Target, the DUF5753 domain-containing protein from Saccharothrix: MPERVKRFFATEETAAIIRVYQPMLLHGLVQTERYARAVISTNSSLSPIDVERLVRARMARKERLTSDDPPTVHLVVEEHVLRACIGGVEVMREQLEHLADLARRGVVELRVVPTSLGAHPCIGAPLFLVLTPEGGRRPNLVYVETLTDGVFVDEPDRIARYEATMSELLPLALSPSESLSLLGTVIAKL

Starting design, a 94-residue minibinder: MKSFLEKYKKMSDEELEEVMRKIFLEFRRLMESGELTPEKAMDLAQQMVELLSLESGDRFKIFRQIGARILPPEDMELFMVYMKEYLEYLEKNQ

Predicted complex (target, then binder):
Amino acid sequence: MPERVKRFFATEETAAIIRVYQPMLLHGLVQTERYARAVISTNSSLSPIDVERLVRARMARKERLTSDDPPTVHLVVEEHVLRACIGGVEVMREQLEHLADLARRGVVELRVVPTSLGAHPCIGAPLFLVLTPEGGRRPNLVYVETLTDGVFVDEPDRIARYEATMSELLPLALSPSESLSLLGTVIAKL
Amino acid sequence: MKSFLEKYKKMSDEELEEVMRKIFLEFRRLMESGELTPEKAMDLAQQMVELLSLESGDRFKIFRQIGARILPPEDMELFMVYMKEYLEYLEKNQ
């Protein structure tokens, strides 16, 4: 009986704190079904059946956000991500309204990096996550996504570099309330 | 379903890491060629789940690192979905 494998999946999905830098797309945890489908469908290696399998899996993963023990989620999103019309106007409107609802209810903390900021500590960086495990017994994990692979960063100095860079960016980004206000103006202009 | 567990029990850690790599590479090949089917995906998922069921403290770390290096993120996501589906299959057939 593969009880160890079942425990691995349960533990892997239970990071206590999730911090994400999003330079190009909204993170899967905040995607609507239609936004997720639009993004996943760009992967030409996926059959239509597997596109739907992934969409379903992402929607199921979001259930943890409203569970009895939700993670703390901090999203740092480039302003242009909010303006990229993924899936068309109606799909994007639905997506942005969903993001605004999550932020308003405190399910996620949204901070937008305004285009007026120009250069900043994360400029040129790909999407990366800093994950804090539950229980405090394990170090943070950094995961970096590229087109062809992911990179789990396990060298302490490199992990510290990602952590420091994100910490330097946060005070330069809009506050949560300013970010929610900006999101409202973007939605109004769709 | 055919079990791979007895074969794996006879292997060294180095041999098991090579099997793990080959599983990920075959999944990648099937994805890139358009030949992946749910049946083929489930077979590879079973092989990986059975490999990971062996006692080893570092095997899950190696799984994440090798998989992430070989598969694009969405393809790795899909492979892990098939692994969970295999686990659900096992629960229903106990």

All complexes described here are computed models, and every binding outcome is a prediction drawn from them rather than a measurement.

## Variant 1: F60M

Against the target, the F60M variant is predicted to perform on par with the starting design, which remains the baseline. Phe60, in the binder's fourth helix, rests against the target's Arg4, Val5 and Phe8, while methionine reaches only Phe8. Nearby, a backbone hydrogen bond to target Arg4 passes from binder Leu52 to Ser53. A flexible hydrophobic side chain appears to cover enough of this patch to stand in for the ring.

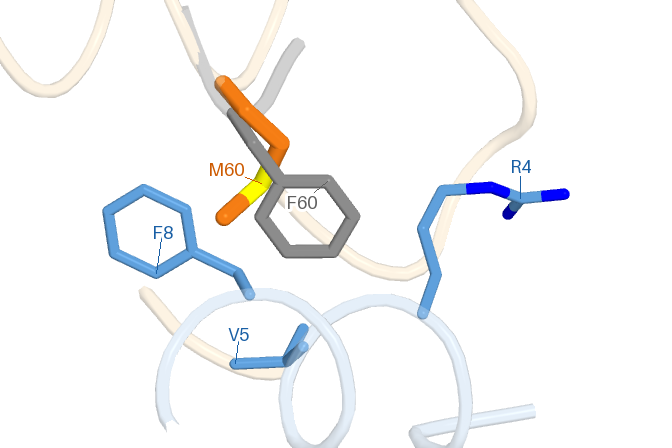
F60M beside target Arg4, Val5 and Phe8, with the old side chain in gray, the new one in orange and target residues in blue. The close-ups each come from a single predicted structure, whose polar contacts are dashed; the discussion ignores those that don't recur across predictions.

## Variant 2: E85D

E85D leaves the predicted stability of the complex about the same, and the baseline stands. Glu85, in the binder's fifth helix, lies along the target's Arg53 and forms a salt bridge with it. Aspartate, one methylene shorter, keeps the bridge but loses the packing, which suggests that the extra length contributes little.

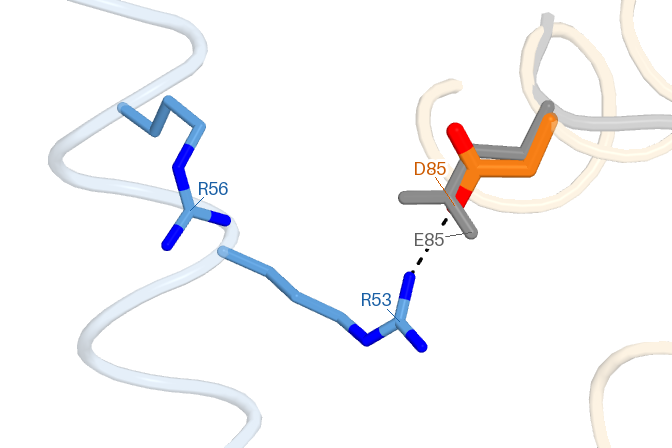
E85D with target Arg53 and Arg56.

## Variant 3: A68S

Engineered into the baseline, A68S tightens predicted binding. Ala68, in the fourth helix, sits against the target's Gly150 and Phe152 and shares a backbone-to-backbone hydrogen bond with Gly150. Serine preserves all of this and adds a hydrogen bond from its side chain to the Gly150 backbone. The likely advantage is that a small hydroxyl can engage the target strand without crowding it. A68S is carried forward as the new baseline.

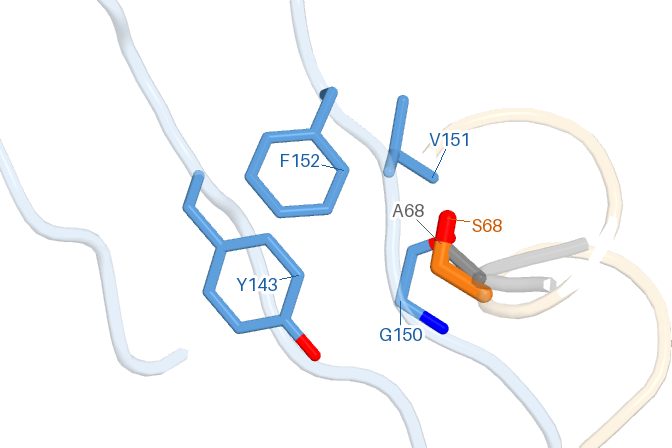
A68S with target Tyr143, Gly150, Val151 and Phe152.

## Variant 4: R69E

The R69E variant performs worse than the baseline in the prediction and is set aside. Arg69, next along the fourth helix, forms a salt bridge with the target's Asp149 and leans on Val151. Glutamate only grazes Asp149 and Gly150, and binder Ser68 loses its side-chain hydrogen bond. Giving up the charge pair, along with the neighboring bond it may help position, probably explains the decline.

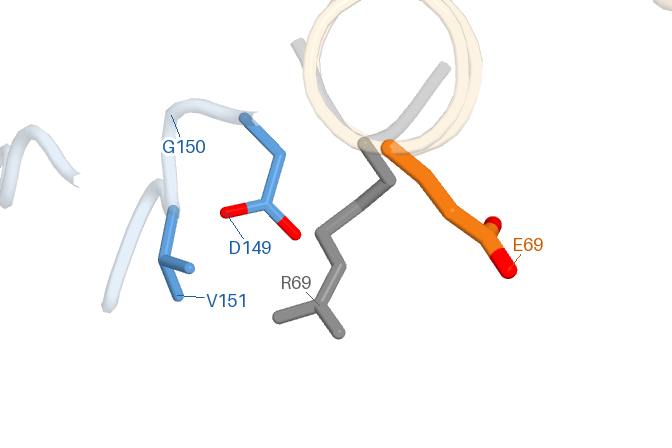
R69E with target Asp149, Gly150 and Val151.

## Variant 5: I70V

With I70V, the modeled complex is about as stable as before, so Ile70 stays. This fourth-helix residue makes only glancing contact with the target's Thr148, as does valine. Removing a methyl group at the margin of the interface seems to matter little.

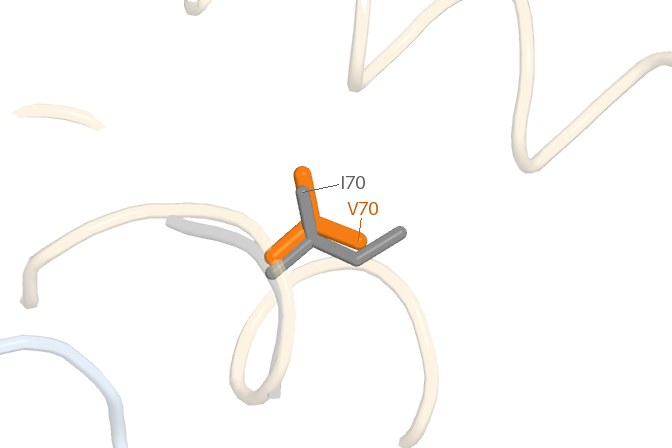
I70V, with no target residue near enough to be drawn.

## Variant 6: Y82W

Introducing Y82W loosens predicted binding, and the substitution is dropped. Tyr82, in the fifth helix, both lies against and hydrogen bonds to the target's Asp50 and Arg53. Tryptophan retains only the packing against Arg53. This charged patch appears to need the tyrosine hydroxyl, which can donate and accept hydrogen bonds, more than a larger aromatic surface.

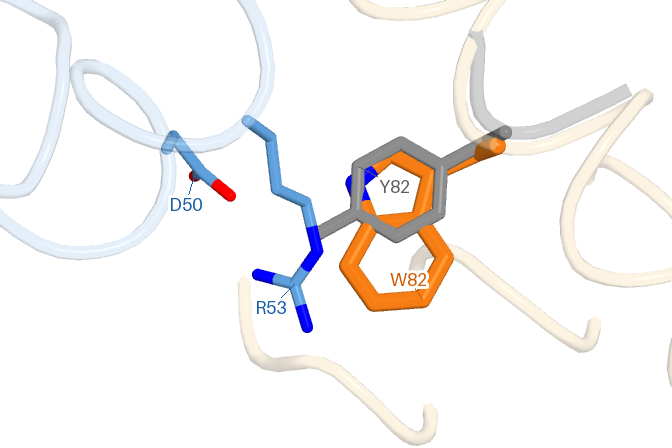
Y82W with target Asp50 and Arg53.

## Variant 7: P73M

Against the target, P73M is expected to fare worse than the baseline, which keeps its proline. Pro73 sits at the start of the fifth helix, against the target's Glu145 and Asp149. Methionine trades Asp149 for Tyr143, and binder Glu77 gains packing against target Arg61. The contacts alone do not explain the decline, though proline's rigid ring may help set the beginning of the helix.

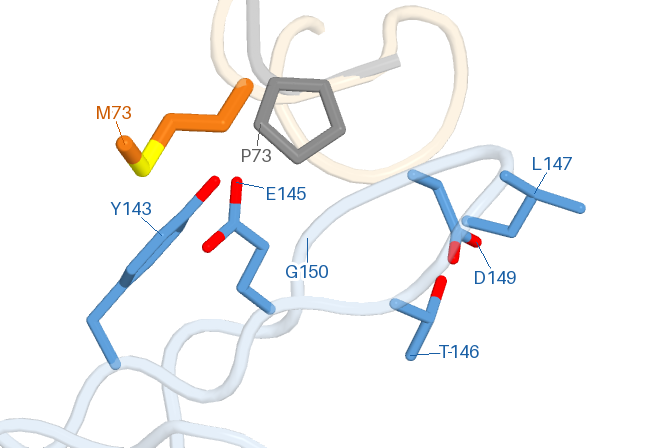
P73M with target Tyr143, Glu145, Thr146, Leu147, Asp149 and Gly150.

## Variant 8: R64L

R64L leaves the computed stability of the complex essentially unchanged and is not adopted. Arg64, in the fourth helix, lies against the target's Phe8, Glu12 and Phe152 and forms a salt bridge with Glu12. Leucine loses Glu12 altogether but still meets both phenylalanines. Nonpolar contact with these rings, which arginine can supply through its aliphatic stem, may be the position's main contribution.

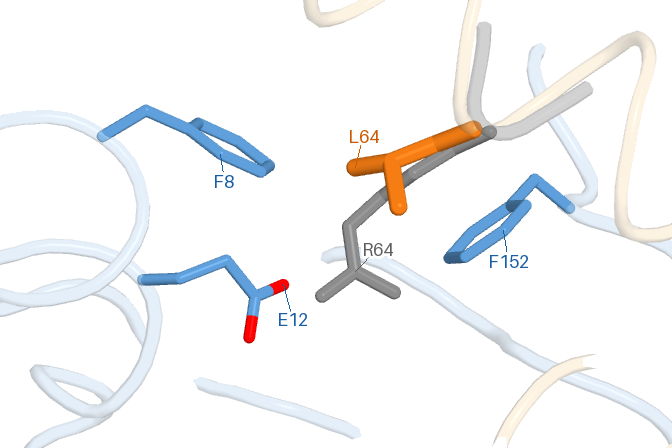
R64L with target Phe8, Glu12 and Phe152.

## Variant 9: E77Y

Built into the baseline, E77Y greatly weakens predicted binding and is discarded. Glu77, in the fifth helix, nestles against the target's Leu54 and Arg58 and forms salt bridges with Arg58 and Arg61. Tyrosine gives these up for a hydrogen bond to target Glu145. The binder also loses the Ser68 side-chain bond, the Arg69 contact with Val151 and the Pro72 contact with Thr148. A carboxylate between the target's arginines appears to anchor the surrounding interface.

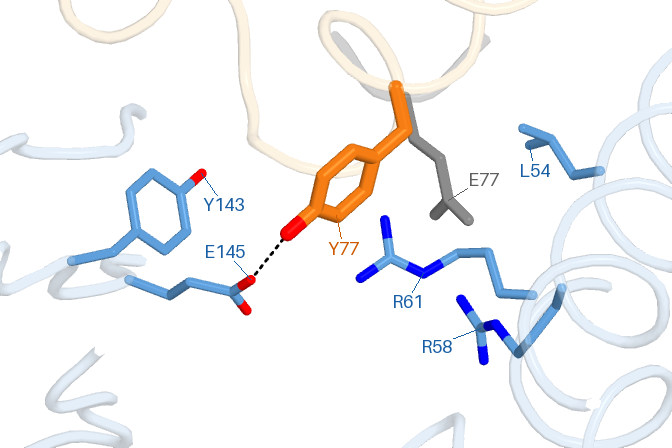
E77Y with target Leu54, Arg58, Arg61, Tyr143 and Glu145.

## Variant 10: P72S

The P72S variant is predicted to match the baseline, which is retained. Pro72, in the loop between the fourth and fifth helices, rests on the target's Thr148. Serine keeps this contact and adds a backbone-to-backbone hydrogen bond with the same residue. The contacts do not show why the bond brings no gain, but a more flexible loop could offset it.

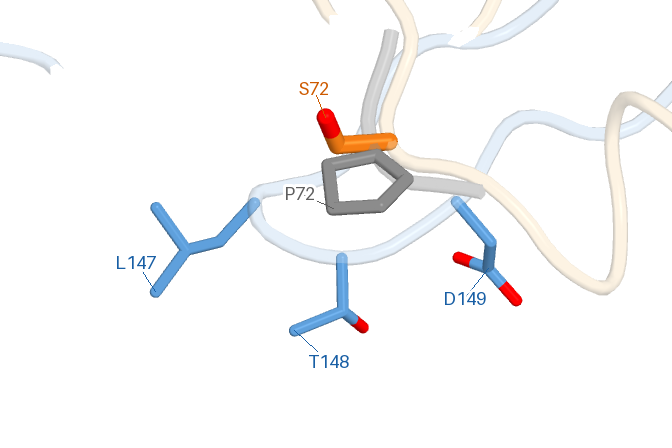
P72S with target Leu147, Thr148 and Asp149.

## Variant 11: L78F

L78F sharply destabilizes the predicted complex and is not kept. Leu78, in the fifth helix, fits against Asp50, Arg53 and Leu54 on a target helix. With phenylalanine, the binder cannot be placed reliably, so there are no new contacts to interpret. One plausible reading is that the space accommodates leucine but not a larger, rigid ring.

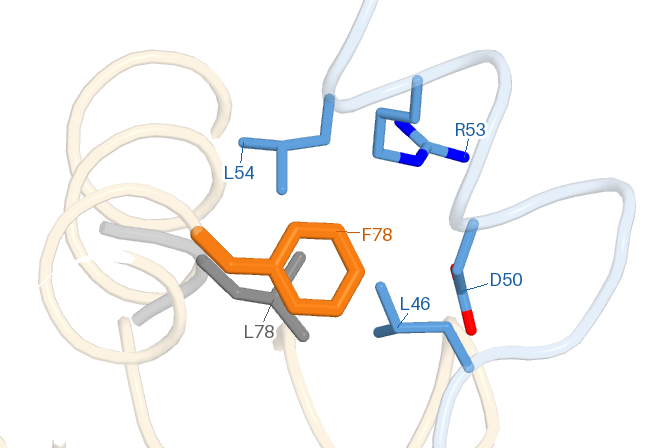
L78F with target Leu46, Asp50, Arg53 and Leu54.

## Variant 12: L71I

Placed in the baseline, L71I loosens modeled binding, so leucine remains. Leu71, in the loop after the fourth helix, only brushes the target's Thr148, Asp149 and Gly150, and isoleucine brushes just Thr148. The larger losses lie elsewhere: binder Ser68, Arg69 and Tyr82 no longer pack against target Phe152, Val151 and Asp50, respectively. Branching closer to the backbone may reshape the loop and displace the helices on either side.

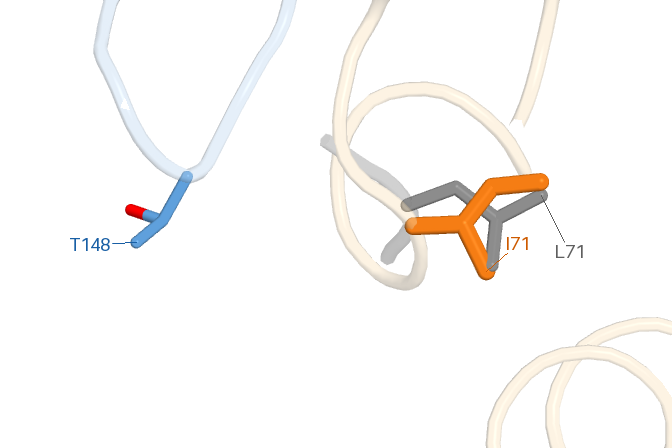
L71I with target Thr148.

## Variant 13: R69Y

Against the target, R69Y is predicted to perform worse than the baseline and is passed over. Tyrosine merely skims the target's Thr148, Asp149 and Gly150, losing arginine's salt bridge with Asp149 and its contact with Val151. As with R69E, the binder's Ser68 side-chain bond disappears. Because a neutral residue also falls short, the loss of arginine's interactions is a better explanation than charge repulsion alone.

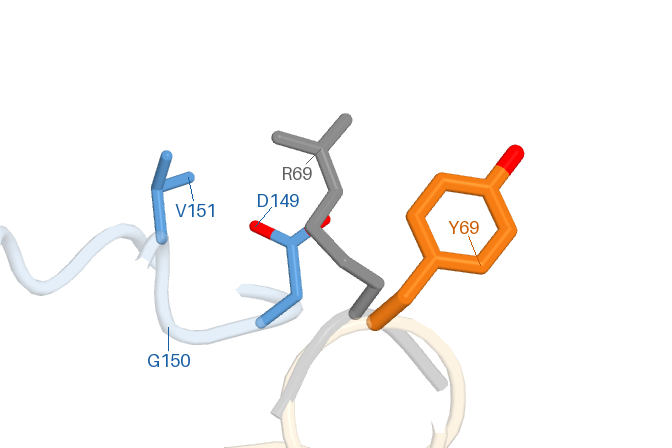
R69Y with target Asp149, Gly150 and Val151.

## Variant 14: E74I

E74I stabilizes the modeled complex. Glu74, early in the fifth helix, hydrogen bonds to the target's Asn43 and forms a salt bridge with Arg58. Isoleucine replaces both interactions with packing against Asn43 and Leu54. Elsewhere, binder Glu55 gains contact with target Arg4, while binder Met31, Arg64 and Asp75 lose their contacts with Ser45, Phe8 and Asn43, respectively.

Covering the nonpolar Leu54 probably outweighs these losses, and Arg58 still has binder Glu77 as a partner. E74I joins A68S in the baseline.

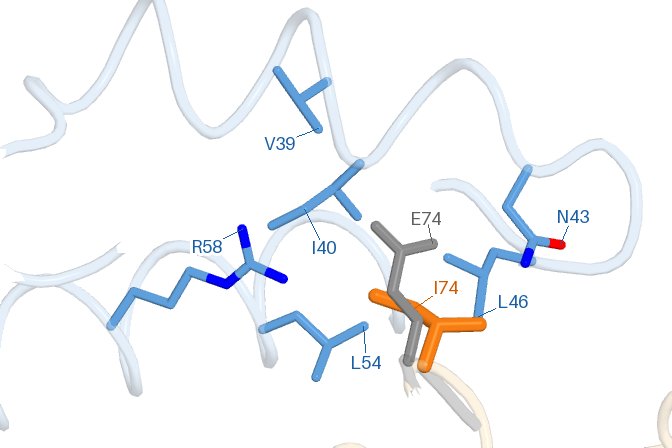
E74I with target Val39, Ile40, Asn43, Leu46, Leu54 and Arg58.

## Variant 15: E77K

Engineered into this baseline, E77K severely loosens predicted binding and is left out. The salt bridges with target Arg58 and Arg61 and the contact with Leu54 vanish, and the binder shifts to a pose in which Lys77 meets target Ile18. Binder Lys61 and Gln65 let go of target Asp154, and new contacts, such as binder Met31 with target Arg61, do not compensate. Together with E77Y, this points to the missing carboxylate as the shared cause, perhaps compounded here by repulsion from the arginines.

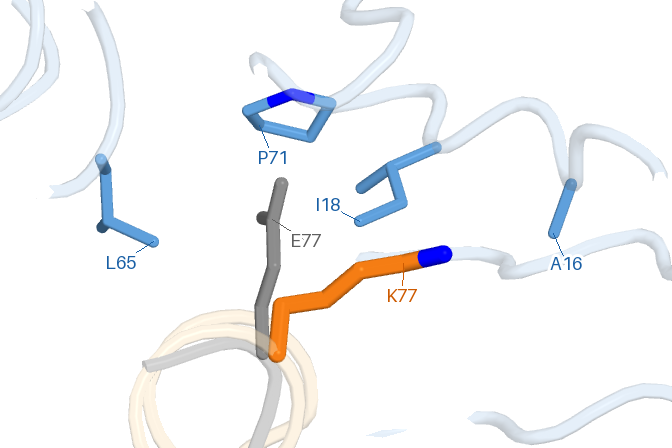
E77K with target Ala16, Ile18, Leu65 and Pro71, the baseline binder superposed on the variant's pose.

## The resulting design

The best design is A68S+E74I. It is predicted to bind far better than the starting design, and its interface is modeled with confidence.

Final sequence: MKSFLEKYKKMSDEELEEVMRKIFLEFRRLMESGELTPEKAMDLAQQMVELLSLESGDRFKIFRQIGSRILPPIDMELFMVYMKEYLEYLEKNQ

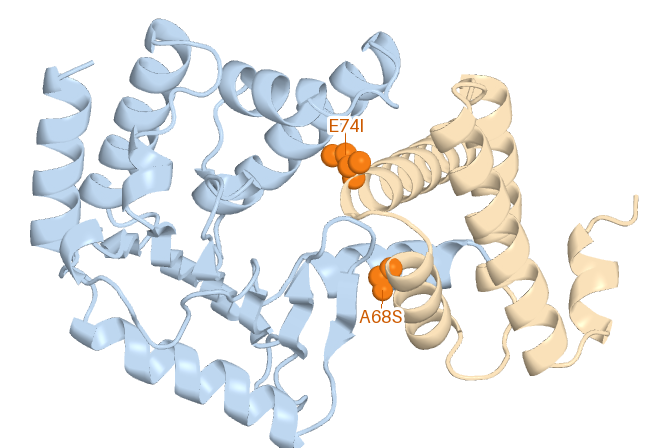
The whole complex, with the target in pale blue, the binder in pale orange and the side chains that differ from the start as orange spheres.

## What this target wants

The predictions favor a binder whose fifth helix closely complements the target's Asp50 to Arg61 stretch. That means glutamate at binder position 77 for Arg58 and Arg61, leucine at 78, tyrosine at 82 to hydrogen bond with Asp50 and Arg53, and a nonpolar isoleucine at 74 against Leu54. Along the target's Asp149 to Phe152 segment, they favor a small hydroxyl at 68 and arginine at 69, with Leu71 and Pro73 preserved around the turn.

There is more latitude at binder positions 60 and 64, where aliphatic side chains serve about equally well against Phe8, and at 70, 72 and 85, which tolerate the small replacements tried. Contacts with the target's Lys6, Phe9, Glu13 and Asp154 persist in the final model, but their binder partners remain untested. The predictions argue most strongly against removing the acid at 77 or putting an aromatic ring at 78, and also against losing the arginine at 69 or the hydroxyl at 82.